# Shaping a minibinder against a SnoaL-like protein

The target is a SnoaL-like domain-containing protein from Rhizobiaceae, possibly a single domain of a longer chain.

Target sequence: MFMANTESINHAVIEALNARDFAALAGKVHEDVSISGIGEGMDNGRAALRDRLARHFEAFDESYGDALVMSDALGNNVAIRLTARGRSAAGDAYSKEKILLLELEEGAITRIAFFTGS

Starting minibinder, 92 residues: SKKLKKKMKRLRKKIKKILEEDEDEDEDEDFESANINMDDDKGTESMTVKVKSKKQLKKIKKALKKVGVNNAYVALKLKDGRKLFTKLSDLQ

Computed backbone of the complex, before any changes:
């Protein structure tokens, strides 16, 4: 039962990012969510997540696809390998691989971390 | 947030009217939809509307001001698949 919800959360996060739907994303994360790999340094909180994502998507028209989900048995630690395709503000197209790490507690995301391979 | 949900209800009504009034006057057909994210002290709400022109966007911006929404982001989806994302206050 919770396994279906965990898979649904993973897809819901990617869909919310691609739609820039911060309200949908806020409903999936803990109020003190830990954030890294979106801008410089680390941050905490729903408002910080929104602000960092807003700055990122203002600078880059970036979308995420080709998801490969890897998780522990309970779905509390999830790594999603993604293709990040986008354009910079200057119009330069790019495609790069990213890992999106989600840590969950009782169905709420407590950590969102992006890692870029290159 | 009950306060933001009330503003959302009023806003949906205004937007429905805007879209109905401008249905036949679309000189800028680059737009497909807009996702509007709004927040206040207590939470956040969003809606997606089918927007066909800059004129409709300007009217929606004015409607947001009238219902007292000052902190909003707009994600525009264009017909060619591009996404433009900006603060409502910076929208031209």
């Amino acid at each position: 039962m919770f396994m279906a919800n965990t898979e649904s959360i993973n897809h819901a996060v990617i869909e919310a990012l691609n739609a820039r739907d911060f309200a949908a994303l806020a409903g999936k994360v803990h109020e003190d969510v830990s954030i890294s790999g979106i801008g410089e340094g680390m941050d905490n909180g729903r408002a910080a997540l929104r602000d960092r994502l807003a700055r990122h998507f203002e600078a880059f028209d970036e979308s995420y696809g080709d998801a490969l989900v890897m998780s522990d048995a309970l779905g509390n630690n999830v790594a999603i390998r993604l293709t990040a395709r986008g354009r910079s503000a200057a119009g330069d197209a790019y495609s790069k691989e990213k890992i999106l790490l989600l840590e969950l507690e009782e169905g709420a995301i407590t950590r969102i971390a992006f890692f870029t391979g290159s | 947030s009950k306060k933001l949900k009330k503003k959302m209800k009023r806003l949906r009504k205004k937007i429905k009217k805007i879209l109905e009034e401008d249905e036949d006057e679309d000189e800028d057909e680059d737009f497909e939809s807009a996702n509007i994210n709004m927040d206040d002290d207590k939470g956040t709400e969003s809606m997606t509307v089918k927007v066909k022109s800059k004129k409709q966007l300007k009217k929606i911006k004015k409607a947001l001001k009238k219902v007292g929404v000052n902190n909003a982001y707009v994600a525009l989806k264009l017909k060619d698949g591009r996404k433009l994302f900006t603060k409502l206050s910076d929208l031209q």

The site is mostly helical, taking in target residues Asn18 to Ala23, a helix face running from Arg50 to Glu58, and the strand residues Asp61 and Ser63.

Nothing here is measured in a lab: all structures and outcomes are computed. Each variant makes one change to the running best, initially the starting design, which has no reliably modelled position on the target.

## The binder's middle strands

The change p.Glu45Arg reverses a charge on binder strand 2, where the glutamate has no assignable contacts. Would it help or hurt the interaction? Hurt, the prediction says. The binder's placement stays uncertain, so contacts cannot explain why.

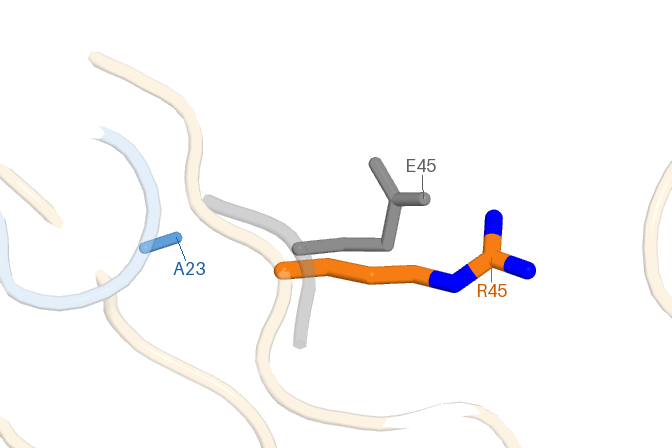
The p.Glu45Arg change beside target Ala23, with the old side chain in gray, the new one in orange and the target in blue. Here and below, any dashes link polar atoms that lie close in one sampled model; the description keeps to bonds found in a majority of the models.

On binder strand 3, p.Ala75Arg replaces an alanine whose partners are equally unknown. Does it give better affinity than the running best has? No, predicted affinity is poorer. Again there is no dependable complex to interpret, and the starting design stays.

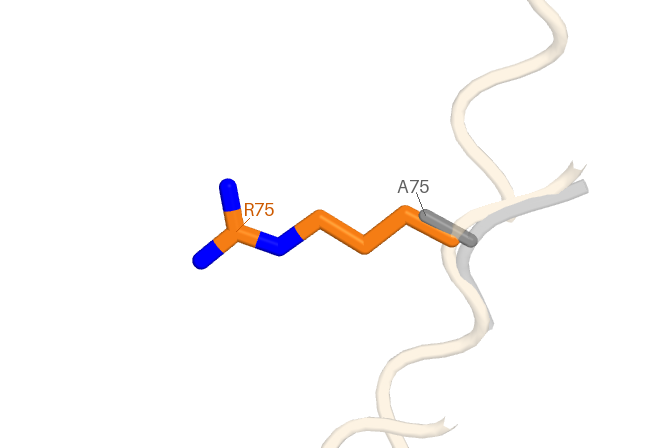
The p.Ala75Arg change, with the old binder laid onto the new pose and no target residue near enough to draw.

## Strands 3 and 4 and a nearby loop

Binder Phe85, on strand 4, also lacks assignable contacts. True or false: the p.Phe85Ile variant binds less tightly than the running best? False; it is predicted to bind more tightly and becomes the running best. The binder now has a defined position, with Ile85 nestled against target Arg20, Phe22, Ala54, Phe57 and Glu58. This largely nonpolar patch probably accommodates an aliphatic side chain more easily than a broad, rigid ring.

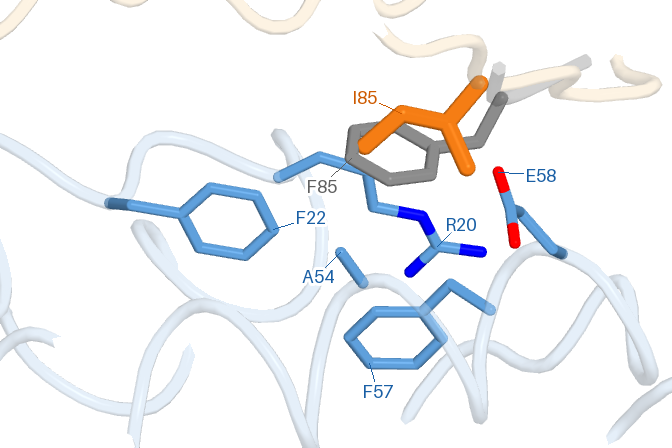
The p.Phe85Ile change among target Arg20, Phe22, Ala54, Phe57 and Glu58.

Binder Lys83, on the same strand, hydrogen bonds to the target's Asn18 backbone and to Ser63, while its own backbone bonds to Asp61. It also rests against target Asn18 and Arg20, despite sharing the arginine's positive charge. Would p.Lys83Met leave binding unaffected? No, computed binding drops. The variant loses its clear placement, suggesting that lysine's hydrogen bonds are worth more than relief from charge repulsion.

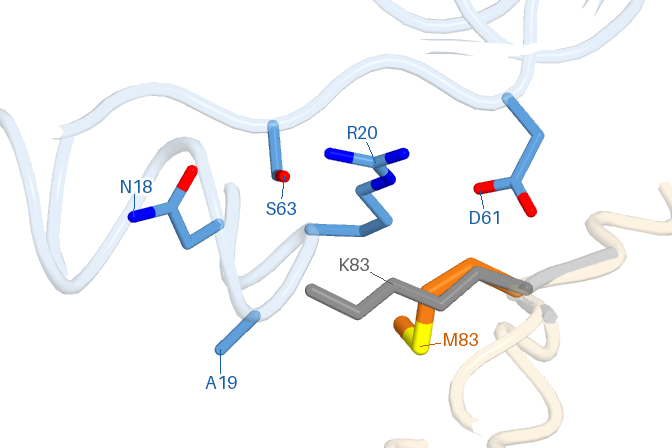
The p.Lys83Met change with target Asn18, Ala19, Arg20, Asp61 and Ser63.

The change p.Lys83His puts a polar ring into that same network of target Asn18, Asp61 and Ser63. Is this variant likely to gain or lose affinity? It is predicted to lose affinity. Its placement is uncertain too. Histidine can form hydrogen bonds, but may lack the reach and flexibility to make these ones.

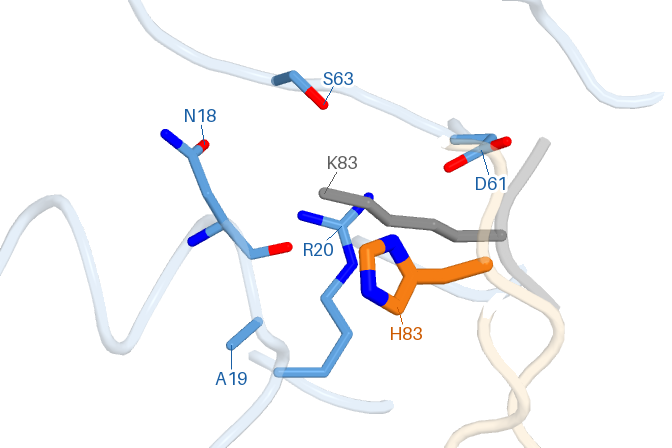
The p.Lys83His change with target Asn18, Ala19, Arg20, Asp61 and Ser63.

On strand 3, binder Tyr73 lies against target Phe22, Arg50 and Ala54 and hydrogen bonds to Asp51. Does the p.Tyr73Trp variant retain less affinity than the running best? No, it is modelled to hold more, and the change is kept. Trp73 touches target Arg50, Ala54 and Arg55. Its larger ring may cover the helix well enough to outweigh the lost hydrogen bond.

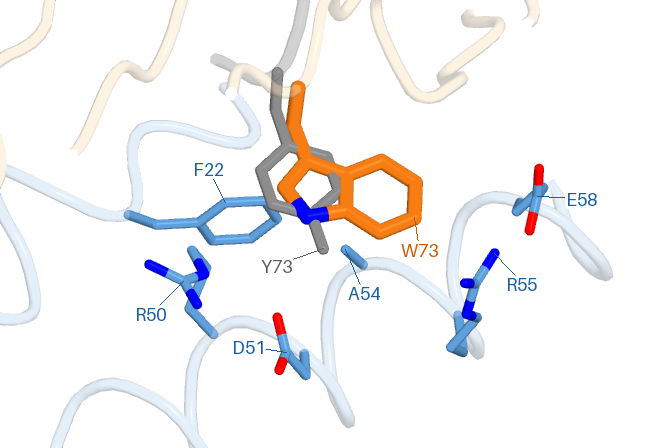
The p.Tyr73Trp change near target Phe22, Arg50, Asp51, Ala54, Arg55 and Glu58.

Binder Lys83 still bonds to target Asn18, Asp61 and Ser63 and leans on Arg20. Would p.Lys83Pro help or hurt? It is predicted to hurt badly. No trustworthy arrangement of the complex remains. Proline has neither lysine's amine nor a backbone NH and fits poorly in strands, so it probably disturbs both the bonds and the local shape.

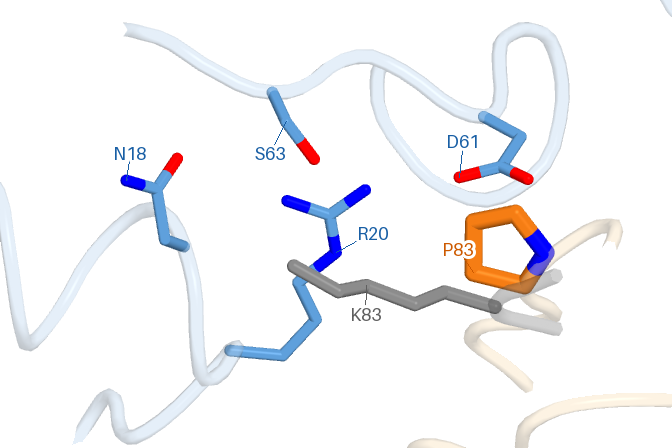
The p.Lys83Pro variant laid onto the earlier design's pose, with target Asn18, Arg20, Asp61 and Ser63.

Binder Asn70 sits in a loop and makes no lasting contact with the target. Does p.Asn70Lys give better affinity? No, predicted affinity is about equal, and asparagine stays. The lysine finds no consistent partner either, which probably explains why the added charge matters so little.

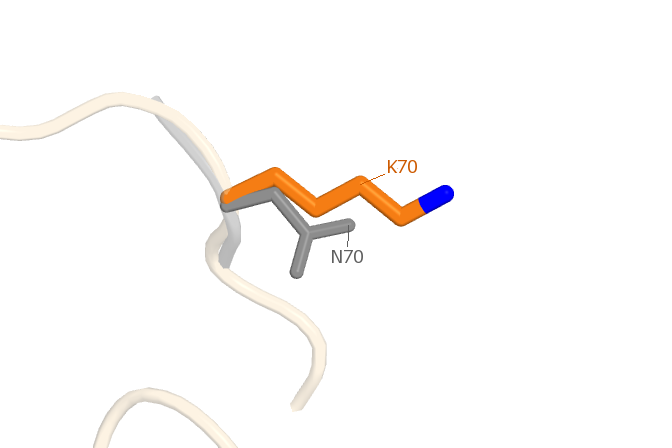
The p.Asn70Lys change, with no target residue close enough to show.

Binder Ile85 contacts target Arg20, Phe22, Ala54, Phe57 and Glu58. True or false: the p.Ile85Leu variant binds less tightly than the running best? False; modelled binding is tighter, and leucine is carried forward. Leu85 keeps those partners except Glu58, while binder Trp73 loses touch with target Arg50 and Arg55. The contacts alone do not explain the gain. Leucine branches farther from the backbone than isoleucine, and that shape may fit better.

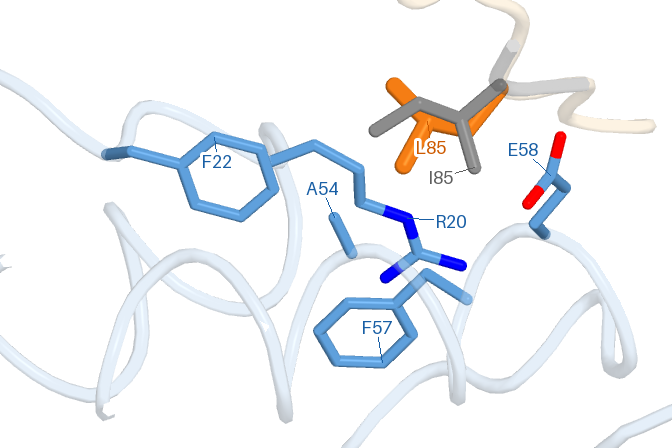
The p.Ile85Leu change among target Arg20, Phe22, Ala54, Phe57 and Glu58.

Binder Trp73 now rests on target Phe22, Ala54 and Glu58. Is it true that restoring tyrosine with p.Trp73Tyr would leave binding unaffected? No, binding is expected to drop. Tyr73 meets target Phe22, Arg50 and Ala54, and binder Leu85 picks up target Glu58. Tryptophan thus comes out ahead with either isoleucine or leucine at binder position 85, plausibly because of its broader surface.

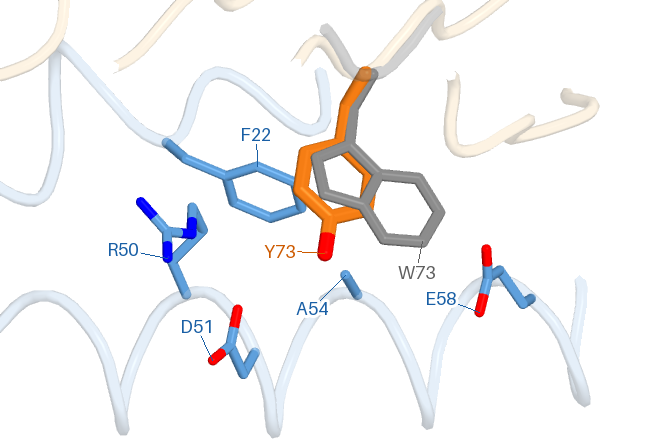
The p.Trp73Tyr change near target Phe22, Arg50, Asp51, Ala54 and Glu58.

## Strands 1 and 4 around the target's Arg20 loop

On strand 1, binder Asn35 touches the target loop residue Asp21. Is the p.Asn35Leu variant likely to gain or lose affinity? It is predicted to gain, and becomes the running best. Leu35 still lies against Asp21, and binder Asp39 now reaches target Arg50. Leucine offers an aspartate no polar bond, so the benefit may come from how it seats the strand.

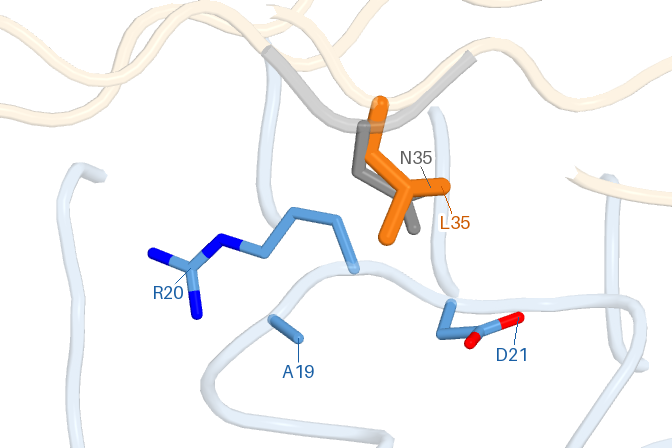
The p.Asn35Leu change beside target Ala19, Arg20 and Asp21.

Binder Leu84, on strand 4, has no persistent target partner. Does the p.Leu84Lys variant retain less affinity than the running best? No, it holds more in the prediction, and the change is adopted. Lys84 has no regular partner either, so contacts leave this unexplained. Side chains alternate direction along a strand, and this one may face water, which would suit lysine.

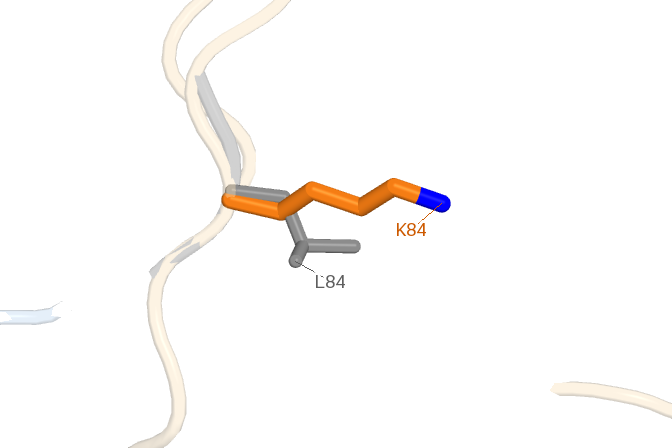
The p.Leu84Lys change, with no target residue within drawing distance.

Binder Leu85 sits among target Arg20, Phe22, Ala54 and Phe57. Would p.Leu85Phe, a return to the starting residue, help or hurt? Hurt, and by a large computed margin. Phe85 touches the same residues, but binder Trp73 loses its contact with target Phe22. The ring may crowd a patch that the two binder side chains have to share.

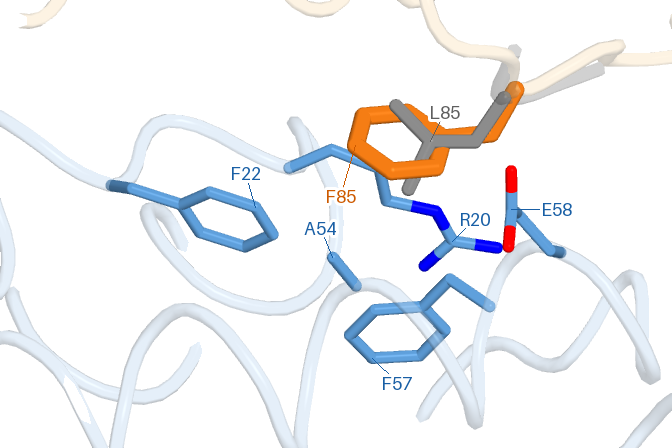
The p.Leu85Phe change among target Arg20, Phe22, Ala54, Phe57 and Glu58.

In the running best, binder Lys83 keeps its hydrogen bonds to target Asn18 and Asp61 and remains near Arg20. Does p.Lys83Tyr give better affinity? No, predicted affinity is far poorer. Tyr83 presses against target Asn18, Ala19 and Arg20 without those bonds, and binder Arg82 ends up near the similarly charged target Arg87. Packing seems a poor substitute for lysine's polar contacts, and the new repulsion may add to the cost.

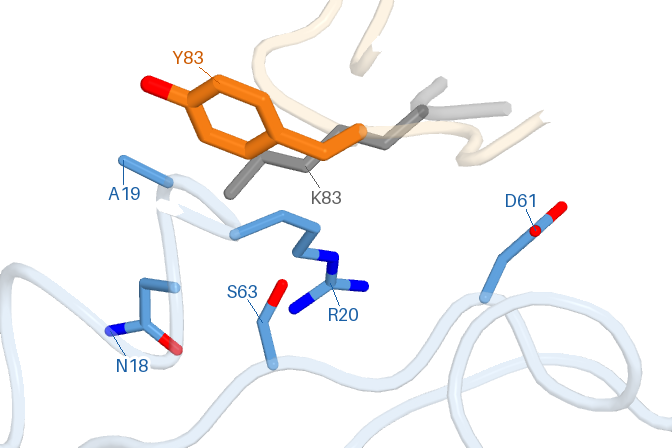
The p.Lys83Tyr change with target Asn18, Ala19, Arg20, Asp61 and Ser63.

Binder Leu35 rests against target Asp21. True or false: the p.Leu35Gln variant binds less tightly than the running best? True, it is predicted to bind much less tightly. The binder can no longer be placed with confidence. Both asparagine and glutamine trail leucine here, suggesting that the position prefers a nonpolar side chain despite its charged neighbor.

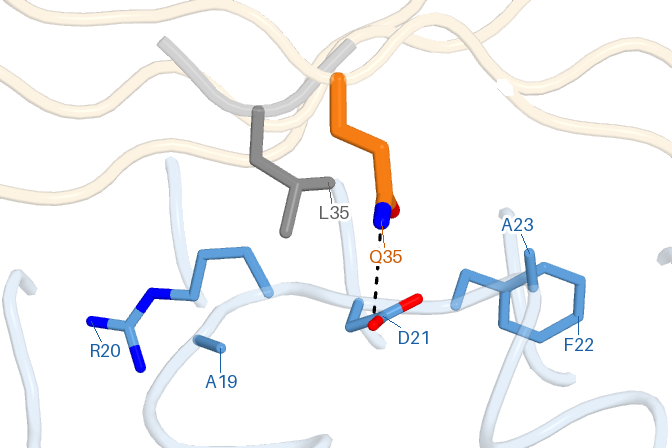
The p.Leu35Gln change beside target Ala19, Arg20, Asp21, Phe22 and Ala23.

Binder Asn37, on strand 1, hydrogen bonds to the backbone of target Arg20 and Phe22 and also lies against Phe22. Would p.Asn37Leu leave binding unaffected? No, computed binding falls sharply. The binder adopts a different pose, with Leu37 against target Ile99 and Phe115. Leucine's side chain cannot make the amide's hydrogen bonds, which probably help hold the binder at its site.

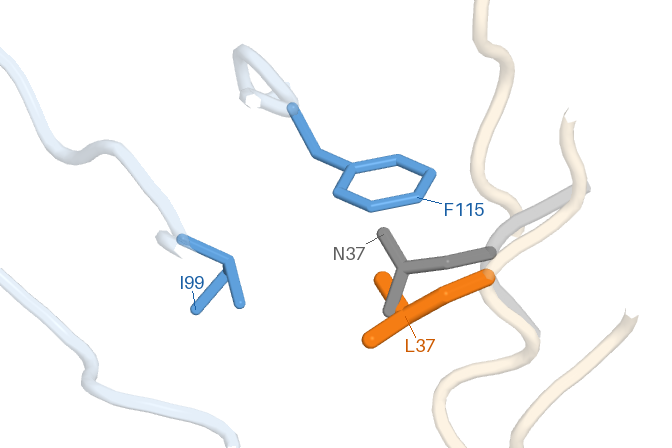
The p.Asn37Leu change near target Ile99 and Phe115, with the old binder laid onto the new pose.

## The whole interface

The best design overall carries p.Asn35Leu, p.Tyr73Trp, p.Leu84Lys and p.Phe85Leu, the last reached by way of isoleucine. It is predicted to bind far better than the starting design, through a confidently modelled interface.

Final sequence: SKKLKKKMKRLRKKIKKILEEDEDEDEDEDFESALINMDDDKGTESMTVKVKSKKQLKKIKKALKKVGVNNAWVALKLKDGRKKLTKLSDLQ

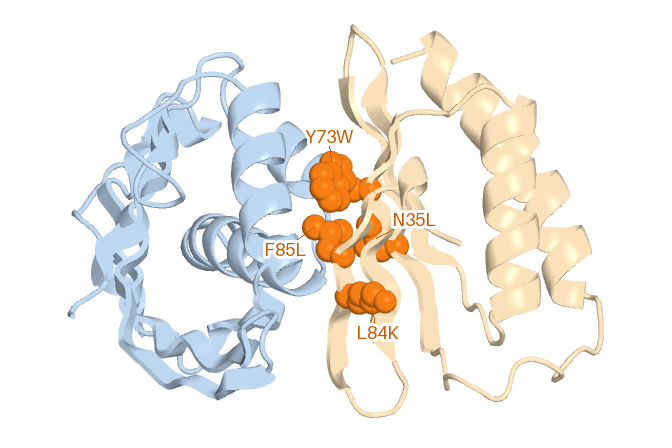
The final complex, with the target in pale blue, the binder in pale orange and side chains that differ from the start as orange spheres.

The predictions favor a binder that covers target Phe22, Ala54 and Phe57 with well-fitted nonpolar side chains. At binder position 85, leucine does better than isoleucine, and phenylalanine trails both. Position 73 prefers tryptophan to tyrosine, and position 35 prefers leucine to either amide.

Around that packing, the predictions favor specific hydrogen bonds: binder Asn37 to the backbone of target Arg20 and Phe22, and binder Lys83 to target Asn18 and Asp61. Lysine is also preferred to leucine at binder position 84, without any lasting target contact. In the final model, binder Asp39 forms a salt bridge with target Arg50 and binder Ser46 hydrogen bonds to target Asp21, though no variant tests either position.

The changes to avoid, by these predictions, are phenylalanine at binder position 85, a polar amide at 35, leucine at 37, and methionine, histidine, proline or tyrosine at 83. There, a long, flexible hydrogen bond donor appears worth keeping even beside the positive charge of target Arg20.